# Reading a minibinder's interface with a MarR family protein

The surface covered by this binder, on a MarR family protein from *Paraoerskovia marina*, is mostly helical, with aromatic and aliphatic side chains interspersed with charged ones. The binder was a 66-residue minibinder with two helices joined by a loop.

Target sequence: MSAILVRQKFQTSVKVVKEAEIAPGVSRFVEDTGLLLEEAGFTRTGGRLVGWLLACDPPEQSAQDLSEALEASAGGISTTLRALQRGGFVERTARSGDRRAYYRVSPTAWEAMEGDQLRFVTSFRALLDDCLTADDAPVDLARLHRARQFFAFLEREIPQLWERFIQEEGASSP

Starting binder sequence: EERERERERERRLRRILFVLYNIAFRPFQKRFAEALANGGEDIDDVFDKFLDLLRRILEIVERFLQ

Predicted starting complex, target first:
Amino acid sequence: MSAILVRQKFQTSVKVVKEAEIAPGVSRFVEDTGLLLEEAGFTRTGGRLVGWLLACDPPEQSAQDLSEALEASAGGISTTLRALQRGGFVERTARSGDRRAYYRVSPTAWEAMEGDQLRFVTSFRALLDDCLTADDAPVDLARLHRARQFFAFLEREIPQLWERFIQEEGASSP
Amino acid sequence: EERERERERERRLRRILFVLYNIAFRPFQKRFAEALANGGEDIDDVFDKFLDLLRRILEIVERFLQ
């Protein structure tokens, strides 16, 4: 009797922990992120994987954890993880006493991404300036001018956008 | 404790914003470069779609905070 009850309590506890890790807010975030990134050219599974890795607890996930959480094939998970690793968004880690590979959002990913973004925005704005002042400038200068204004705006505002958003949502800045 | 959990949640949300923005922006970098290489054709459409993307990222994060 007690061995059966212990097994039942263990199974119930594991189930409760998994359900708690996929709270309704997290599940909605994963689906919304999947839809958003699909529009940006990711697969639906790839976008959902990004959302899950951003929101999951613990932050380190094995490929099996990901396949189960997203109800996705091992092949789809593997392909997406390789792409995210190449982009610097995800890193492979190990756990003591566990031979499986684990994956997490890189702790330094956003610093590198922010730097790359600002570098691109600045370079592209400069390219637009060159195009707009060239002797053989394109005939549709209005579209190029609008793009130049947008990237100049981004160049000024990206560093502050995060800070203003946090303040408008009631969060404290440190 | 409750205050510690709130601070960690805020740090996680900041990370989410930056990662989503950067991941979603990368394909648009290519689209902008292609539009410029094509003489600026479609650049207004790419621009408008990117602004819509930014709005949707903020909406997703706002919903997640609730």
């Amino acid at each position: 009797m007690s061995a059966i009850l212990v097994r039942q309590k263990f199974q119930t506890s594991v189930k409760v922990v998994k359900e708690a890790e996929i709270a309704p807010g997290v599940s909605r975030f994963v689906e919304d992120t999947g839809l958003l990134l699909e529009e940006a050219g990711f697969t639906r599974t790839g976008g959902r994987l990004v959302g899950w890795l951003l929101a999951c607890d613990p932050p380190e996930q094995s490929a099996q954890d990901l396949s189960e959480a997203l109800e996705a094939s091992a092949g789809g998970i593997s392909t997406t993880l390789r792409a995210l690793q190449r982009g610097g968004f995800v890193e492979r880690t190990a756990r003591s006493g566990d031979r499986r590979a684990y994956y997490r959002v890189s702790p330094t990913a956003w610093e590198a991404m922010e730097g790359d973004q600002l570098r691109f925005v600045t370079s592209f704005r400069a390219l637009l300036d060159d195009c707009l002042t060239a002797d053989d400038a394109p005939v549709d200068l209005a579209r190029l001018h609008r793009a130049r204004q947008f990237f100049a705006f981004l160049e000024r505002e990206i560093p502050q956008l995060w800070e203003r958003f946090i303040q408008e949502e009631g969060a404290s800045s440190p | 404790e409750e205050r510690e959990r709130e601070r960690e949640r805020e740090r996680r949300l900041r990370r989410i914003l930056f990662v989503l923005y950067n991941i979603a922006f990368r394909p648009f970098q290519k689209r902008f470069a292609e539009a410029l290489a094509n003489g600026g054709e479609d650049i207004d459409d790419v621009f408008d779609k990117f602004l819509d993307l930014l709005r949707r990222i903020l909406e997703i994060v706002e919903r997640f905070l609730q």

All structures and effects of sequence changes were inferred by computational prediction, not measured. Each candidate was built from, and compared with, the best design so far, called the reference. Substitutions always refer to the binder.

## 1. I60F

Against the starting reference, the I60F candidate was predicted to bind more weakly. On the binder's second helix, I60 had rested against target F29, D32 and L36. The candidate could not be placed reliably, so its contacts were unknown, but a rigid aromatic ring may have fitted poorly in a space that suited isoleucine. I60 was kept.

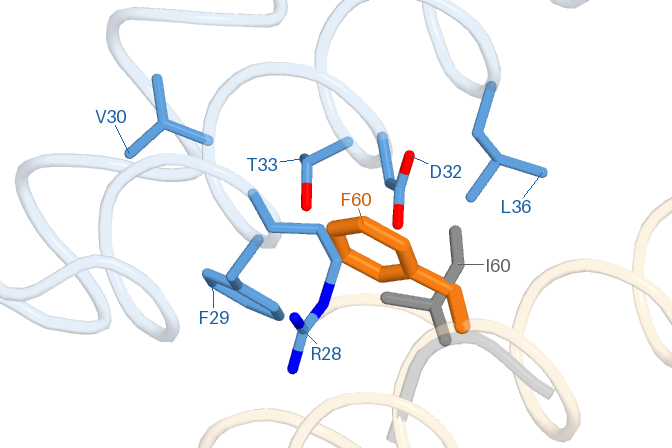
I60F laid onto the earlier design's pose near target F29, D32 and L36, with the old side chain gray, the new one orange and target residues blue. Throughout, dashed lines are the polar contacts of just the one model drawn; the text follows the consensus of the predictions, so the two can differ.

## 2. R26L

Relative to the reference, R26L made an about equivalent binder in the prediction. R26, on the binder's first helix, had formed a salt bridge with target D116. Leucine exchanged this for nonpolar contact with target F89, while binder I43 gained contact with target L144. The gains and loss may have balanced, and the reference stood.

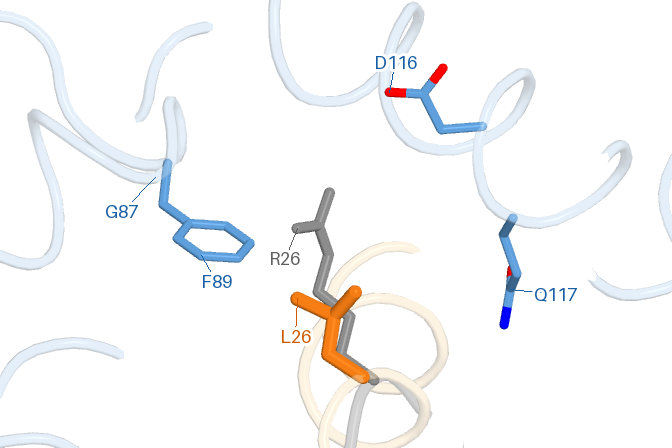
R26L beside target G87, F89, D116 and Q117.

## 3. Y21W/E41D/L51F

Y21W/E41D/L51F amounted to a neutral change for modelled binding. On the first helix, tryptophan lay against target Q117 as tyrosine had. In the binder's loop, D41 turned a glancing contact with target R143 into a backbone hydrogen bond, and on the second helix, binder F51 reached target F150. Extra contacts brought no evident net benefit, and none of these substitutions was retained.

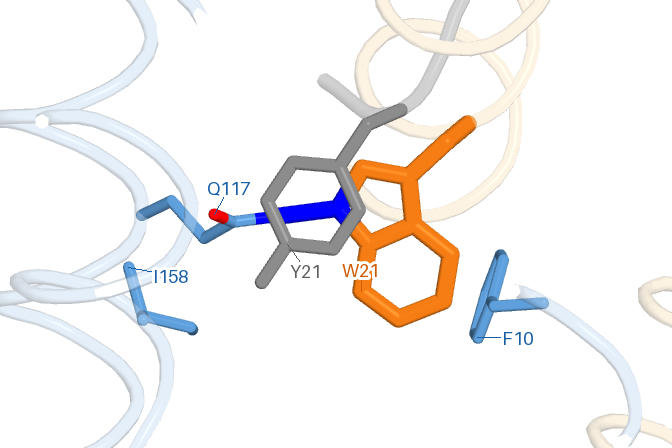
Y21W with target F10, Q117 and I158.

## 4. L17M

L17M was expected to leave affinity essentially intact. Binder L17, on the first helix, had leaned on target W162 and F165, whereas methionine found no consistent partner. Elsewhere, binder V19 gained target W110, and binder I43 traded target R143 and A147 for L144. Either the leucine contributed little or these adjustments compensated. The reference was unchanged.

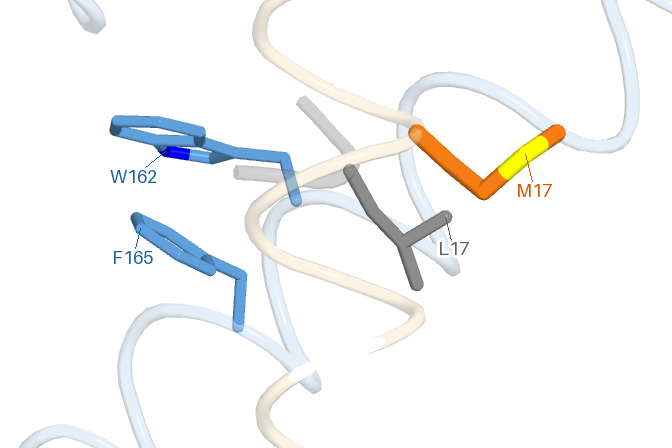
L17M near target W162 and F165.

## 5. L53Y

As for L53Y, the candidate was computed to bind much like the reference. Both side chains at this second-helix position contacted target L36. Tyrosine's ring apparently supplied comparable nonpolar surface, but its extra bulk and hydroxyl found no new partner. Leucine stayed.

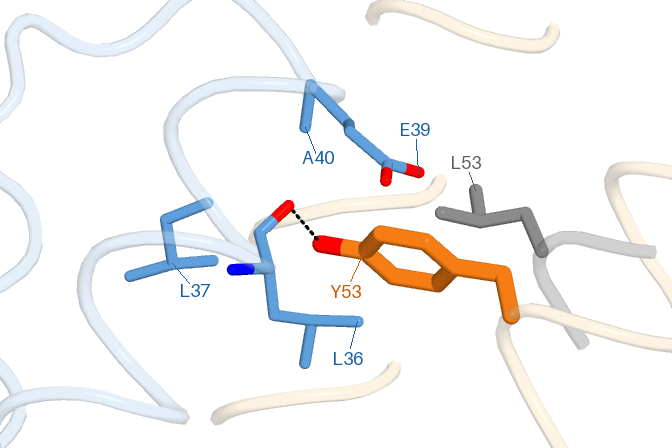
L53Y alongside target L36, L37, E39 and A40.

## 6. L13Y/L36W/F47D

Against the reference, L13Y/L36W/F47D was predicted to bind more weakly. On the first helix, binder L13 had lacked a stable contact, while binder L36 had nestled against target F124, L128 and C131. On the second, binder F47 had met target F150.

No dependable pose emerged for the candidate. Tryptophan may have crowded its site, or aspartate may have put a charge against a nonpolar surface, but their effects could not be separated. All were discarded.

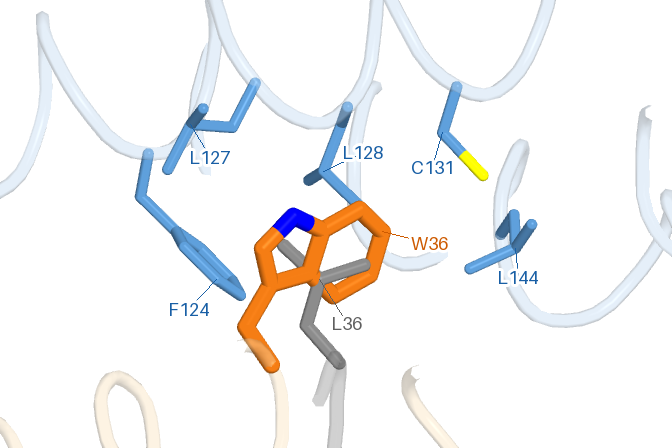
L36W with target F124, L128 and C131.

## 7. I23M

Relative to the reference, I23M made a far better predicted binder. This first-helix position faced a hydrophobic pocket of target L37, F42, V50 and F89, and methionine kept those same partners. Being longer, unbranched and more flexible than isoleucine, it may have let the helix settle more comfortably.

The pose did shift. Binder V19 and F28 gained contact with target W110 and F151, respectively, and binder R26 exchanged its salt bridge to target D116 for a hydrogen bond to the backbone of target G87. Some packing against target Q117 and L128 was lost. The candidate became the reference.

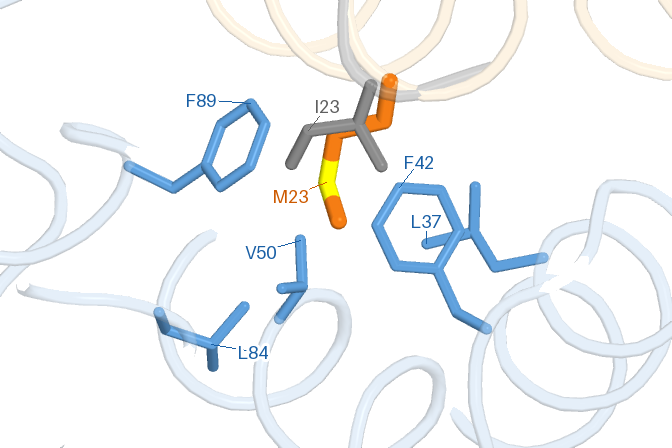
I23M among target L37, F42, V50, L84 and F89.

## 8. F18R

F18R was an upgrade to modelled binding. On the first helix, binder F18 had touched target W110, L161, W162 and F165. Arginine retained contact with the tryptophans and added a salt bridge to target E114. It can lie along aromatic rings while pairing its charged tip with an acid, which plausibly suited this mixed site. Although salt bridges from binder R14 and R15 to target E168 and E169 disappeared, F18R joined I23M in the reference.

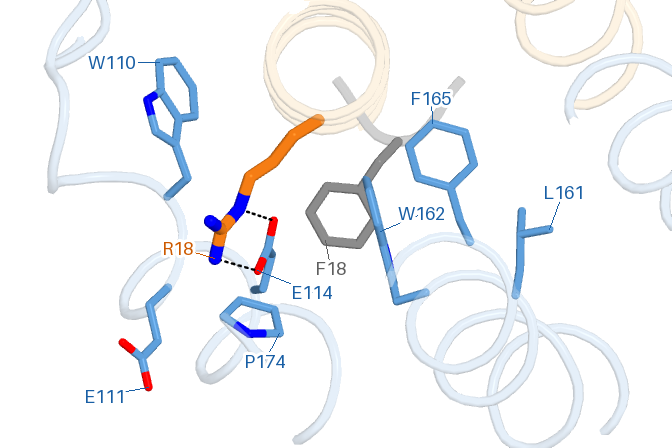
F18R with target W110, E114, W162 and F165.

## 9. I57T

I57T was expected to lower affinity sharply. Binder I57, on the second helix, had packed against target L36, which the smaller, more polar threonine only grazed. Binder L20 also lost target L36 and L37, and binder Y21 lost its hydrogen bond to target Q117. The isoleucine thus seemed to support the seating of both helices, and it was kept.

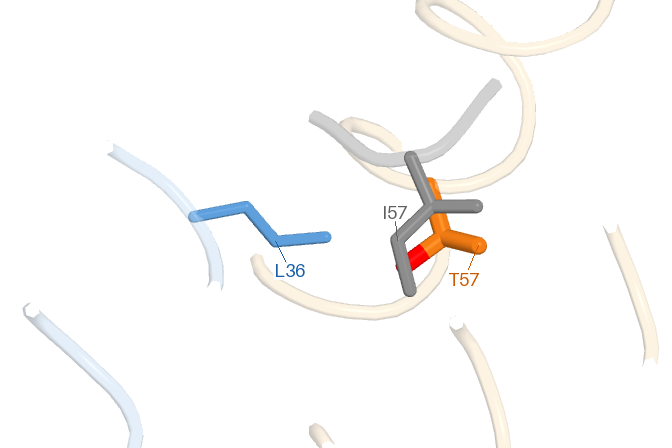
I57T next to target L36.

## 10. Y21F/R26Y/L51P

With Y21F/R26Y/L51P, the candidate was computed to bind far more loosely. On the first helix, binder F21 kept contact with target I158 and W162 but lacked the hydroxyl that had bonded to target Q117. Binder Y26 gave up arginine's hold on target G87 and F89, merely brushing Q117.

On the second helix, proline lost leucine's contacts with target F150 and F153. Proline cannot donate a helical backbone hydrogen bond, making it a plausible culprit, though its effect was not isolated. The set was dropped.

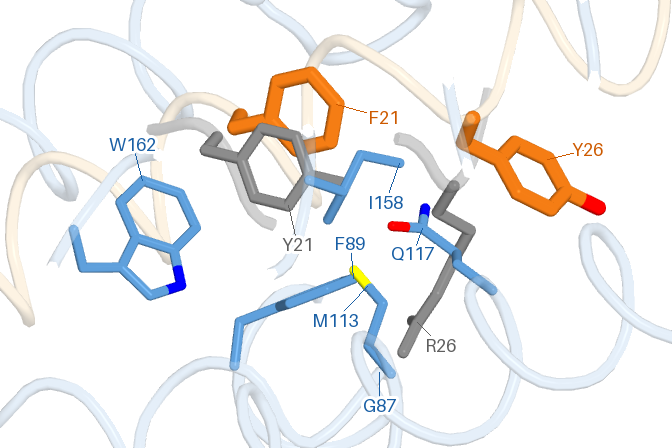
Y21F/R26Y with target G87, F89, Q117, I158 and W162.

## 11. V19L

Compared with the reference, the V19L candidate was predicted to bind more weakly. Binder V19, on the first helix, had fitted against target L54, V105 and W110. Leucine lost W110, and binder Y21 lost its hydrogen bond to target Q117, although binder N22 gained contact there. The longer side chain may have nudged the helix out of a close fit. Valine remained.

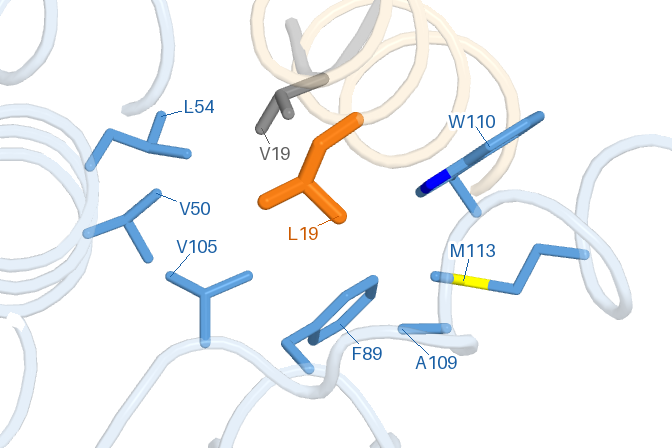
V19L among target L54, V105 and W110.

## 12. R14V

Relative to the reference, R14V made a roughly equivalent predicted binder. At this first-helix position, contact moved from target I166 to F165 and E168. Binder R18 gained a salt bridge with target E169, but packing on target W162 was lost and binder E10 approached the like-charged target E168. These changes may have cancelled out, and R14V was not adopted.

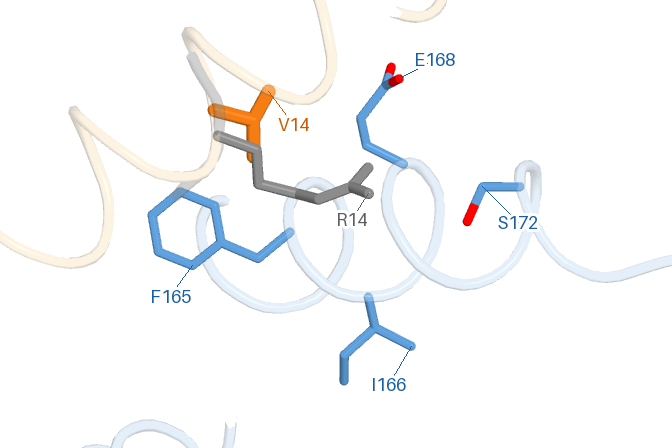
R14V near target F165, I166 and E168.

## 13. I16V

I16V counted as a neutral substitution for modelled binding. On the first helix, valine preserved isoleucine's contacts with target F29 and L54, suggesting that a slightly smaller branched side chain sufficed. New contacts from binder L51 and L65 to target V6 and A20 brought no clear advantage, so the reference stood.

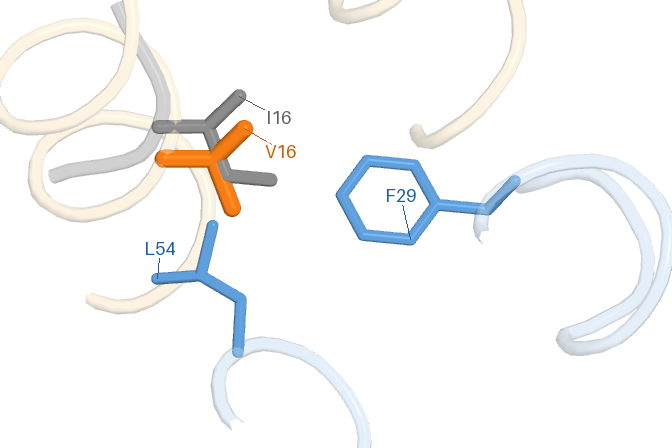
I16V beside target F29 and L54.

## 14. Q66N

Q66N was expected to leave affinity about where it was. Neither amide side chain, at the binder's C-terminus, made a lasting contact with the target, which probably explained why shortening it mattered little. Glutamine was retained.

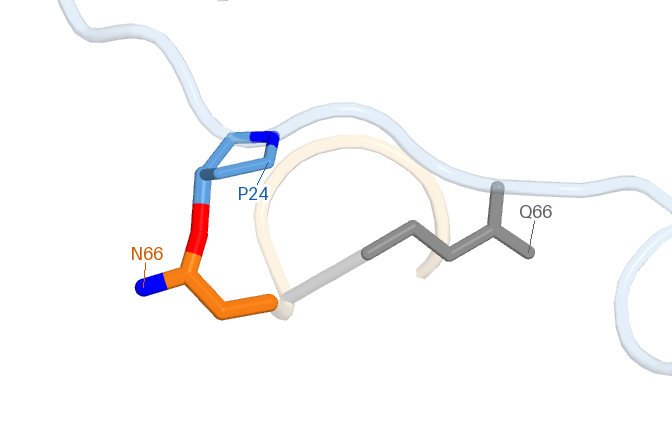
Q66N and target P24, with the old binder laid onto the new pose.

## 15. A24L/P27G/D52R

With A24L/P27G/D52R, the candidate was computed to bind more tightly. On the first helix, binder A24 had only skimmed target A40, whereas leucine reached target L36. Glycine surrendered most of proline's contact with target A40 and F42 but restored a backbone hydrogen-bond donor. On the second helix, binder D52 had lacked a steady partner, while arginine formed a salt bridge with target E39.

Fuller packing, a less strained helix and complementary charge could each have helped, but none was tested alone. All three substitutions entered the reference.

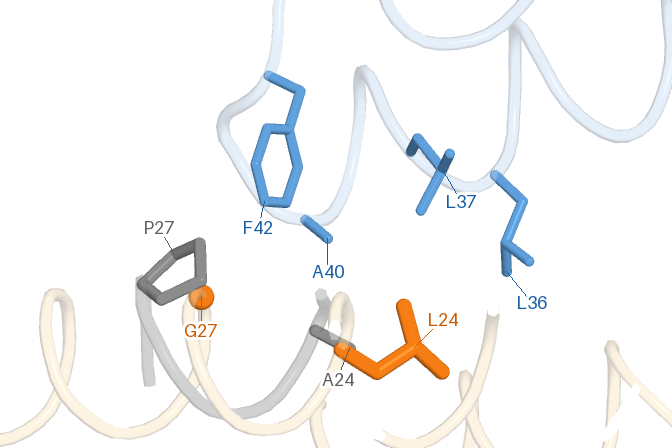
A24L/P27G with target L36, L37, A40 and F42.

## 16. R12V/R26L/I60F

Against the reference, R12V/R26L/I60F was predicted to bind more weakly. Replacing the first-helix arginines removed hydrogen bonds to the target backbone at A55 and G87, although binder L26 still touched target F42 and F89. On the second helix, binder F60 kept target F29 but lost D32 and L36.

Alone, I60F had been unfavorable and R26L neutral, which pointed toward the phenylalanine, though those comparisons used an earlier reference. The candidate was set aside.

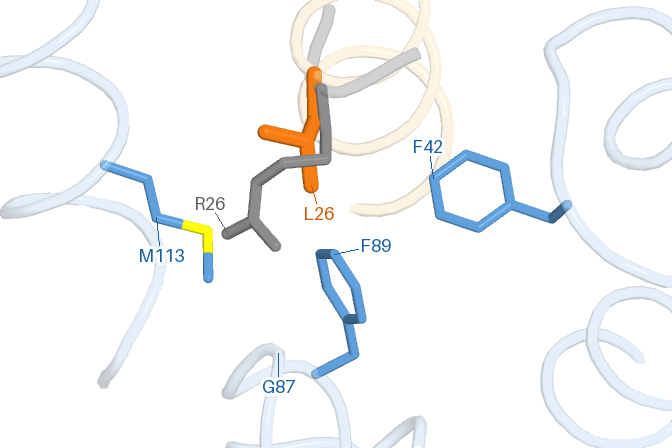
R26L near target F42, G87, F89 and M113.

## The resulting design

The best design was candidate 15, carrying F18R/I23M/A24L/P27G/D52R. Its interface was confidently modelled, and it was predicted to bind far better than the starting design.

Final binder sequence: EERERERERERRLRRILRVLYNMLFRGFQKRFAEALANGGEDIDDVFDKFLRLLRRILEIVERFLQ

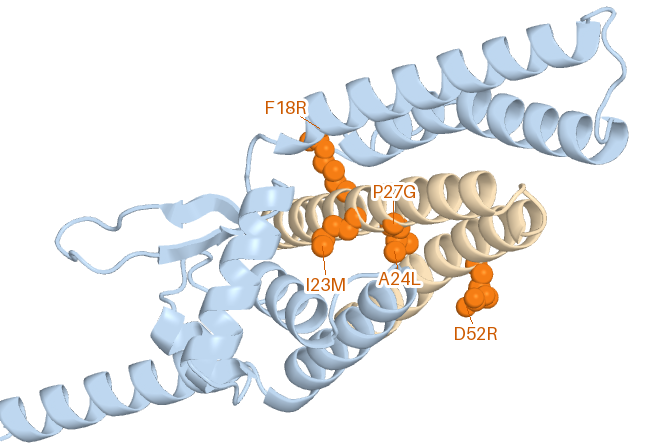
The whole final complex, with the target pale blue, the binder pale orange and side chains that differ from the start as orange spheres.

## What this target wants from a binder

The predictions favored hydrophobic side chains of well-matched shape. The clearest was methionine at binder position 23, facing target L37, F42, V50 and F89. Valine was preferred over leucine at binder position 19, and isoleucine suited positions 57 and 60, against target L36. Binder F25, F28, F32 and F47 covered an aromatic patch including target F120, F150 and F151, though none was tested alone.

Around this core, the predictions favored complementary polar groups, especially arginine at binder position 18, beside the target's tryptophans and E114. Arginine at binder position 52, opposite target E39, was favored as a set with leucine at 24 and glycine at 27. Binder Y21 and R26 supplied hydrogen bonds whose separate value remained uncertain.

The predictions argued against extra bulk at binder positions 19 and 60 and a small polar residue at 57. Less directly, from combined substitutions, they cautioned against proline at binder position 51, aspartate at 47 and tryptophan at 36.